Target, heat shock cognate 70: MVSEAEKYKNEDEAQKQRIGAKNALESYAYNMKSTMEDDKMKNKVSEDARKTVIDKCAEAVDWLDKNQTAEKDEFEYQHKKLEKVCQPIITKLYQAGGTPEGGMPSGMPGGGMPVGFAGTT

Starting nanobody: QVQLQESGGGLVQAGESLRLSCAASGGTSNLFSMGWFRQAPGKEREFVASIYVSSGYTYAMDFVKGRFTISRDNSKNTLYLQMNSLKPEDTAVYYCAAMAPRPDSYPGILDFYWGQGTQVTVSS

Computed backbone of the complex, before any changes:
Amino acid sequence: MVSEAEKYKNEDEAQKQRIGAKNALESYAYNMKSTMEDDKMKNKVSEDARKTVIDKCAEAVDWLDKNQTAEKDEFEYQHKKLEKVCQPIITKLYQAGGTPEGGMPSGMPGGGMPVGFAGTT
Amino acid sequence: QVQLQESGGGLVQAGESLRLSCAASGGTSNLFSMGWFRQAPGKEREFVASIYVSSGYTYAMDFVKGRFTISRDNSKNTLYLQMNSLKPEDTAVYYCAAMAPRPDSYPGILDFYWGQGTQVTVSS
């Protein structure tokens, strides 16, 4: 049997998880949009792919503004939906050896530039 | 910021298996994806495989053709690379990478973070 105090604690934890899912979607959308808007992405990602990601991230932000009382599962669904759109672009960034300049390996002498991933052959 | 530490490298014979691990710490709640790269002596660093944190989707390059499997243990924030049927041409330093927001950017700009690497040597 759940006591009155434990019932109230469980409801509070559910609300924390809901807010967590909302914040995760919001952070994902803003961070991905800002990354694609960075001029350093021009050499890594096509204009069409950048525009698609930017537009879809803006859609997610707009959805968030209109659905602030949504449930955890709705935020998570929107997050996974957005991630599927971004997934091919992120895969291409991996294939290119990372983001521009900021992809420098911390333990690797001589460079953050992707050697070999720039298609030199 | 995210910090990555690889382990599990070593010297093995052709045909044997190794499992690489990469422990992630420091800001792991913001991980977008993780992956493995390798660099053989005198060669350019090459992408091996990646995994997406939220969806769990994986991608691996054709040159590992089902021999390597990437996976992640969400409870431990640990990335794995299971390497089977190892060949001498798999000899390389293997690097763990993560895609996560830079802590000094606002709004966060995603960047790659790298481990120090672990040596895998496959003798014939």
């Amino acid at each position: 049997m759940v006591s009155e105090a434990e019932k109230y604690k469980n409801e509070d934890e559910a609300q924390k998880q809901r807010i967590g899912a909302k914040n995760a979607l919001e952070s994902y959308a803003y961070n991905m949009k800002s990354t694609m808007e960075d001029d350093k992405m021009k050499n890594k990602v096509s204009e069409d792919a950048r525009k698609t990601v930017i537009d879809k991230c803006a859609e997610a932000v707009d959805w968030l503004d209109k659905n602030q009382t949504a449930e955890k599962d709705e935020f998570e669904y929107q997050h996974k939906k957005l991630e599927k759109v971004c997934q091919p672009i992120i895969t291409k960034l991996y294939q290119a050896g990372g983001t521009p300049e900021g992809g420098m390996p911390s333990g690797m002498p001589g460079g953050g530039m992707p050697v070999g991933f720039a298609g030199t052959t | 910021q995210v910090q990555l530490q690889e382990s599990g490298g070593g010297l093995v014979q052709a045909g044997e298996s190794l499992r690489l691990s990469c422990a992630a710490s420091g800001g792991t709640s913001n991980l977008f994806s993780m992956g493995w790269f390798r660099q053989a002596p005198g060669k350019e660093r090459e992408f091996v495989a990646s995994i997406y944190v939220s969806s769990g989707y994986t991608y691996a390059m054709d040159f590992v053709k089902g021999r390597f499997t990437i996976s992640r243990d969400n409870s431990k924030n640990t990335l794995y690379l299971q390497m089977n049927s190892l060949k001498p041409e798999d000899t390389a330093v293997y690097y763990c990478a993560a895609m996560a927001p830079r802590p000094d950017s606002y709004p966060g700009i995603l960047d790659f973070y790298w481990g120090q690497g672990t040596q895998v040597t496959v003798s014939s």

The site is mostly helical. One target stretch runs from A24 to T35, followed by D38 in a loop. Another runs from E76 to Q95, offering charged K80 and E83, polar Q87, and a hydrophobic group of I90, L93 and Y94. Both chains are numbered sequentially, without an antibody numbering scheme.

All structures and binding changes here are computed, with nothing measured in the lab. Each mutant is compared with its parent, the best design so far.

## I109→T

Binder I109, in CDR3, rests against target S34. What is the expected binding outcome of I109→T?

Prediction: Probably unchanged binding.

The pose shifts, and threonine hydrogen-bonds to target S34 while touching T35 and D38. This polar patch seems to accept a hydroxyl as readily as a hydrocarbon. The parent keeps I109.

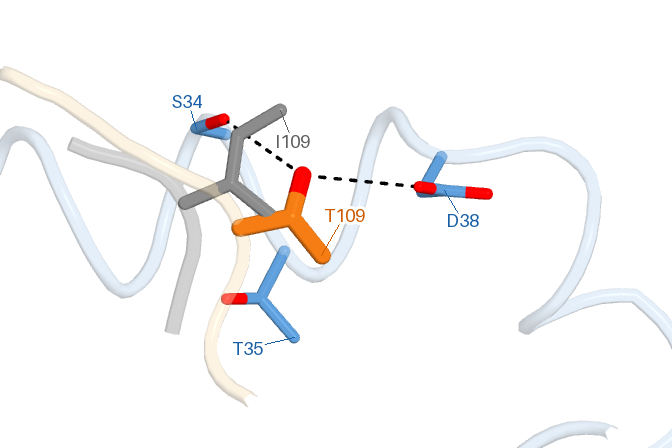
I109→T beside target S34, T35 and D38, with the old side chain gray, the new one orange and the target blue. Throughout, dashed lines are the polar contacts of just the one model drawn; some don't hold up in repeat predictions, and the text doesn't count them.

## S33→R/Y52→I

In CDR1, binder S33 hydrogen-bonds to target Y94 through both backbone and side chain. In CDR2, Y52 lies against target E83, Q87 and I90 and bonds to the Q87 backbone. How does S33→R/Y52→I compare with the parent?

Prediction: It probably underperforms by a wide margin.

No reliable pose emerges, and the pair is dropped. Arginine may crowd target Y94, or isoleucine may fail to replace the tyrosine's ring and hydroxyl, but the effects cannot be separated.

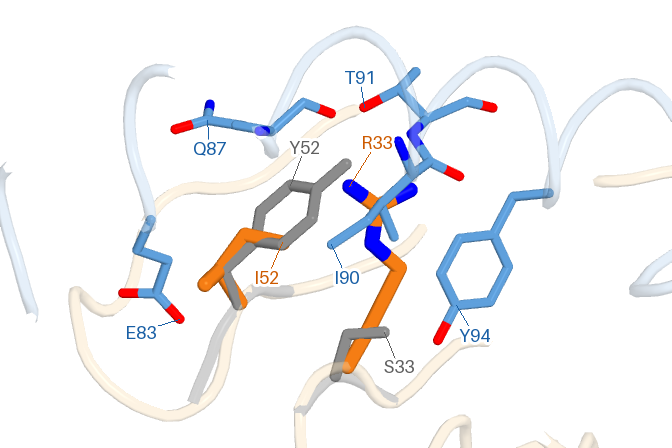
S33→R/Y52→I laid onto the parent's pose, with target E83, Q87, I90, T91 and Y94.

## P107→Y

Binder P107, in CDR3, touches target S34. Does P107→Y strengthen, weaken or preserve binding?

Prediction: It strengthens binding, by this estimate.

In a shifted pose, tyrosine meets target Y30 and its backbone hydrogen-bonds to S34. Binder F32 also gains contact with target N31, and binder I109 with target T35. Proline lacks an amide hydrogen and restricts the loop, so freeing the backbone may matter more than adding the ring. Y107 is carried forward.

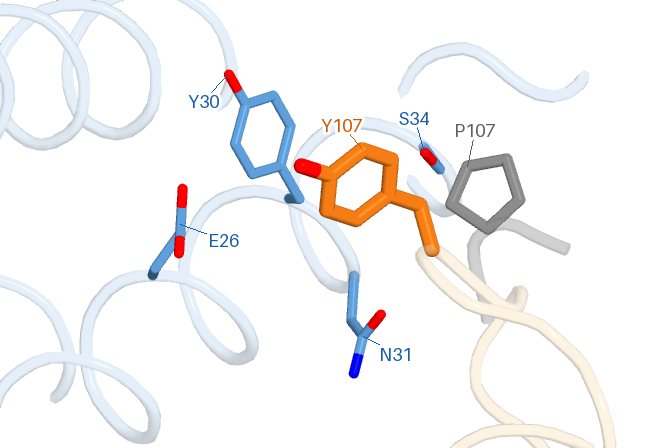
P107→Y with target E26, Y30, N31 and S34.

## Y59→I

Binder Y59, in CDR2, leans on target T91 and hydrogen-bonds to Q95. What's the binding verdict on Y59→I?

Prediction: Unfavorable, with much weaker binding.

Isoleucine touches target Q87 instead, and the pose moves. Binder F32 loses target M32, while binder S33 and M34 lose packing and a backbone hydrogen bond, respectively, with target Y94. The longer tyrosine may help seat the whole nanobody, and it stays.

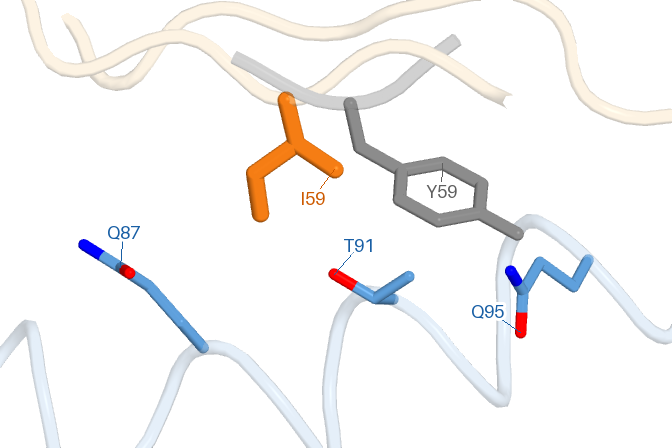
Y59→I with target Q87, T91 and Q95.

## F32→I

Binder F32, in CDR1, nestles against target Y28, N31 and M32. Does the F32→I mutant lose affinity?

Prediction: Yes, a large loss is expected.

Of those partners, isoleucine retains only Y28. Binder S54 also loses its backbone hydrogen bond to target E83. Hydrophobicity alone appears insufficient here, probably because a broad ring spans a surface that a shorter, branched chain cannot. F32 stays.

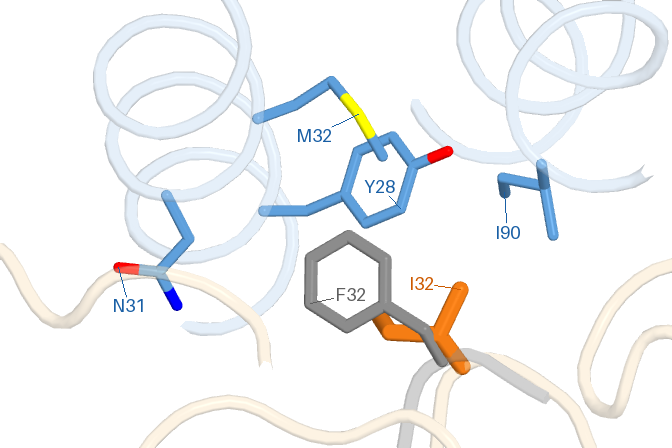
F32→I with target Y28, N31, M32 and I90.

## Y57→R

Binder Y57, in CDR2, sits against target Q87. Does Y57→R leave binding intact?

Prediction: Yes, and modelled binding improves.

Arginine lies along target K80 and forms a salt bridge with E83, a plausible source of the gain. The pose also shifts, adding hydrogen bonds from binder S50 to target Q87 and from binder Y52 to target Y28, though some contacts with target Y94 are lost. R57 joins the parent.

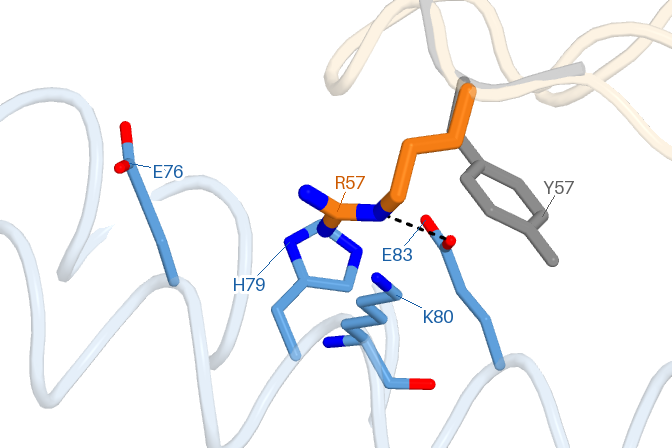
Y57→R with target E76, H79, K80 and E83, the old binder laid onto the new pose.

## M99→E

Binder M99, in CDR3, presses against target Y94. What should we expect from M99→E?

Prediction: Probably greatly diminished binding.

The mutant cannot be placed on the target with confidence. Methionine is flexible and nonpolar, a good match for an aromatic ring, whereas glutamate would likely have to shed water without a compensating charge. M99 stays.

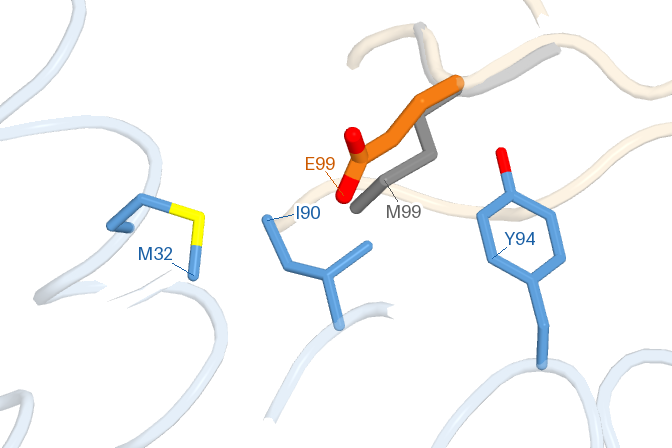
M99→E laid onto the parent's pose, with target M32, I90 and Y94.

## I109→R

Binder I109 now contacts target S34 and D38. How does I109→R measure up against the parent?

Prediction: It probably matches the parent.

In a shifted pose, arginine forms a salt bridge with target D38 but also approaches the positive K40. Binder R102 meanwhile gives up both of those interactions. One arginine appears simply to take over from another, which could explain the lack of gain. I109 stays.

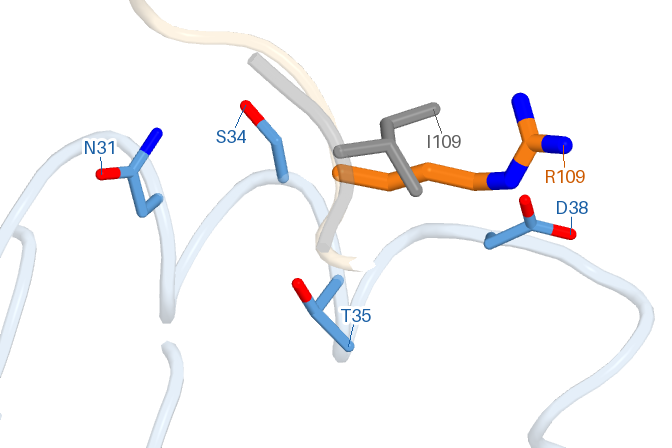
I109→R with target N31, S34, T35 and D38.

## S50→L/F112→I

Binder S50, in CDR2, hydrogen-bonds to target Q87, while F112, in CDR3, covers target L93, Y94 and G98. Is S50→L/F112→I likely to strengthen, weaken or preserve binding?

Prediction: Stronger binding is the best estimate.

Leucine reaches target Y94, and isoleucine keeps L93 and Y94. Binder S33 gains a backbone hydrogen bond to target Y94, and binder M99 picks up target L93, although the binder R102 salt bridge disappears. A snugger hydrophobic enclosure of Y94 may be responsible, but neither substitution can be credited alone. Both are carried forward.

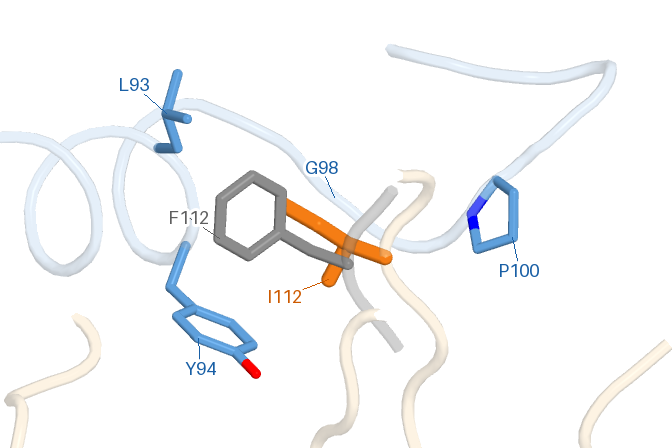
F112→I with target L93, Y94, G98 and P100.

## Y107→W/L110→Y

Binder Y107 now lies across target E26, S27 and Y30, with its backbone bonded to S34. Binder L110 touches target N31 and makes a backbone hydrogen bond to T35. What's the verdict on Y107→W/L110→Y?

Prediction: Unfavorable, with far weaker binding.

Tryptophan only grazes target S34. The new tyrosine keeps the T35 bond and adds one to target N31, but binder G108 loses its own backbone bond to N31. The added bulk may disturb the loop's fit, through either substitution or both. Neither is kept.

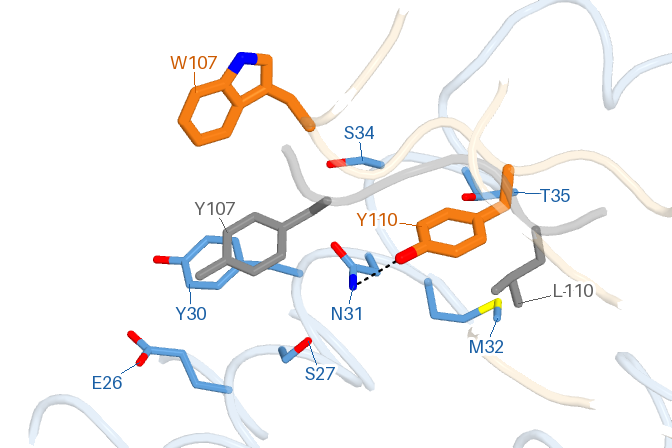
Y107→W/L110→Y with target E26, S27, Y30, N31, M32, S34 and T35.

## Y107→H

The parent's Y107 still has its ring against target E26, S27 and Y30 and its backbone bond to S34. Does Y107→H leave binding intact?

Prediction: Yes, essentially untouched.

Histidine gives up the ring contacts but preserves the backbone bond. That suggests the earlier gain over proline owed more to the main chain than to tyrosine's packing. The parent retains Y107.

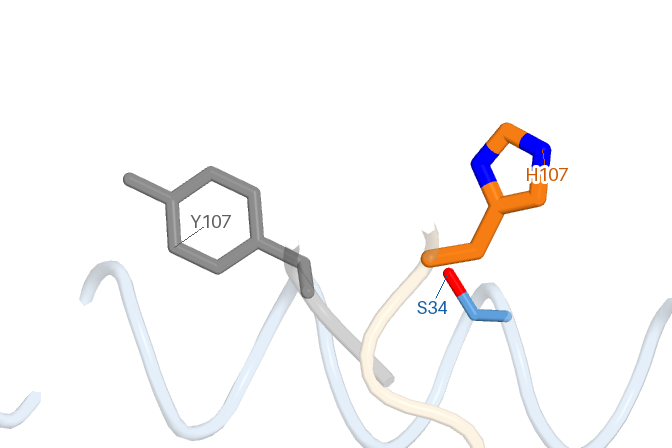
Y107→H with target S34, the old binder laid onto the new pose.

## R57→N

Binder R57 runs along target K80 and pairs with the charge of E83. Does R57→N cost affinity?

Prediction: No, computed affinity is preserved.

Asparagine hydrogen-bonds to target E83. A neutral donor apparently serves this carboxylate about as well as a positive charge, perhaps because water weakens exposed salt bridges. R57 stays.

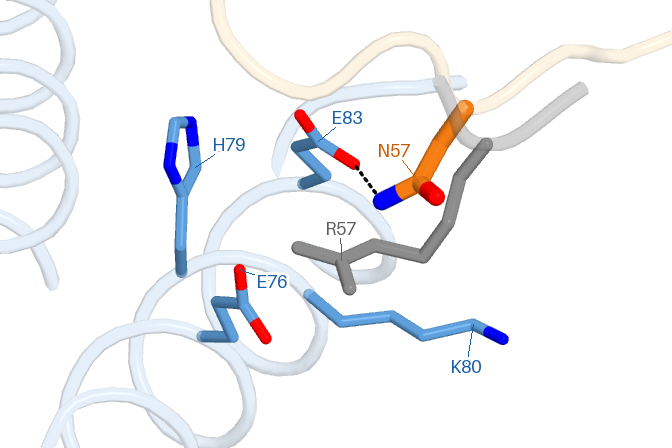
R57→N with target E76, H79, K80 and E83.

## A98→N/Y113→V

In CDR3, binder A98 just brushes target Y94, and binder Y113 has no consistent target contact. What outcome is expected for A98→N/Y113→V?

Prediction: Probably a severe drop in binding.

No dependable pose is found, and the parent's contacts do not explain why. Both residues lie near the base of CDR3, so either might support the loop's shape. The pair is discarded.

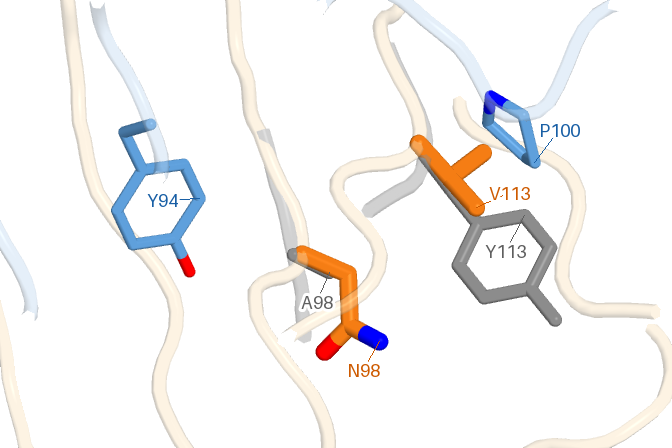
A98→N/Y113→V laid onto the parent's pose, with target Y94 and P100.

## P101→N

Binder P101, in CDR3, makes only glancing contact with target N31. How does P101→N fare against the parent?

Prediction: It probably performs about the same.

Asparagine adds a hydrogen bond to target N31. Both amides could otherwise bond to water, so pairing them may bring little net benefit. P101 stays.

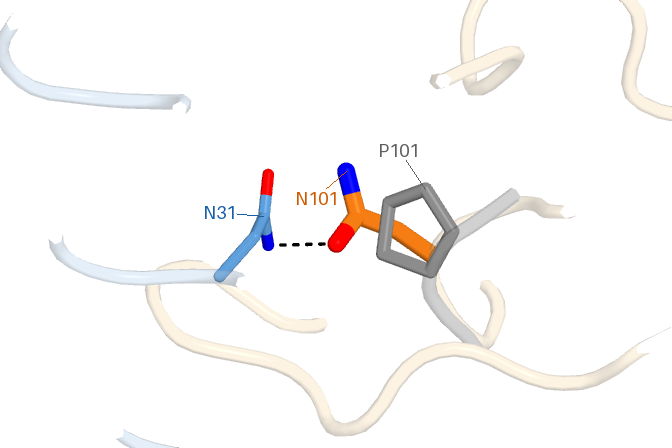
P101→N with target N31.

## R57→W

Binder R57 still contacts target K80 and forms its salt bridge with E83. Would R57→W strengthen, weaken or preserve binding?

Prediction: It weakens binding sharply, by this estimate.

Tryptophan rests on target K80 and K84 but makes no bond to E83. Arginine and asparagine both engage that carboxylate, while tyrosine and tryptophan do not, so a polar link to E83 seems to be what counts. R57 is retained.

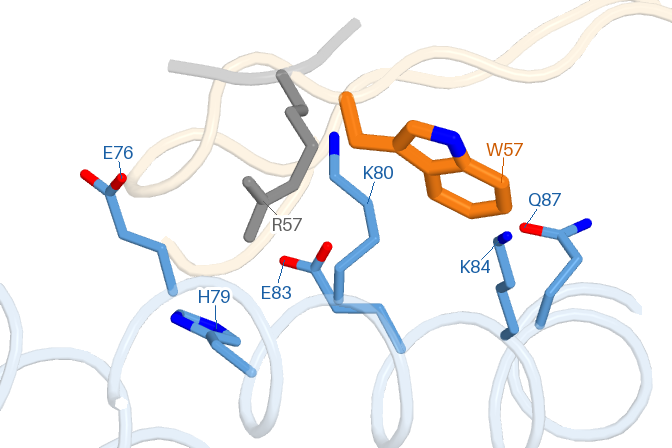
R57→W with target E76, H79, K80, E83, K84 and Q87.

## What this target wants

The best design carries S50→L/Y57→R/P107→Y/F112→I. Its interface is modelled with confidence, and it is predicted to bind far better than the starting nanobody.

Final sequence: QVQLQESGGGLVQAGESLRLSCAASGGTSNLFSMGWFRQAPGKEREFVALIYVSSGRTYAMDFVKGRFTISRDNSKNTLYLQMNSLKPEDTAVYYCAAMAPRPDSYYGILDIYWGQGTQVTVSS

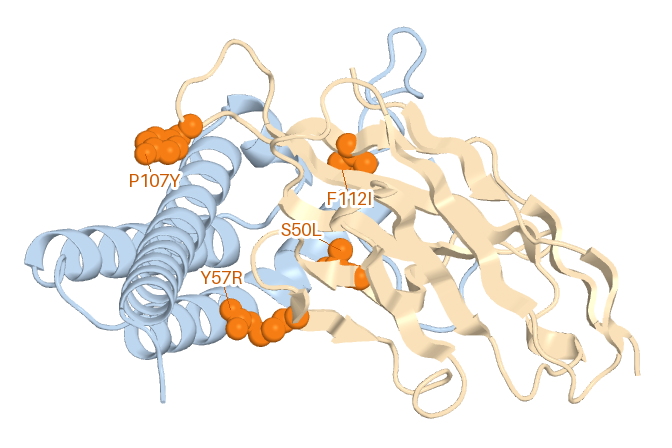
The final complex, with the target pale blue, the binder pale orange and the side chains that differ from the start as orange spheres.

The predictions favor a hydrophobic enclosure around target I90, L93 and Y94, built from binder F37, L50, M99, I112 and W114, with the small S33 supplying hydrogen bonds. They also favor aromatic rings nearby: binder F32 against target Y28 and M32, and binder Y59 near target Q87. Binder Y52 makes broad contacts too, though it was never changed alone.

Toward the edges, the preferred contacts are polar. Binder position 57 does best with a donor for target E83, either arginine or asparagine. Binder residues 107, 108 and 110 use their backbones to bond to target S34, N31 and T35, with tyrosine or histidine suiting 107. Binder positions 101 and 109 tolerate the substitutions tried, but extra polar bonds there bring no predicted gain.

The predictions argue against a negative charge at binder position 99, isoleucine at 32 or 59, and tryptophan at 57. They also disfavor enlarging 107 and 110 together, as well as the pairs S33→R/Y52→I and A98→N/Y113→V. That last pair is a reminder that residues with little target contact are not necessarily free to change.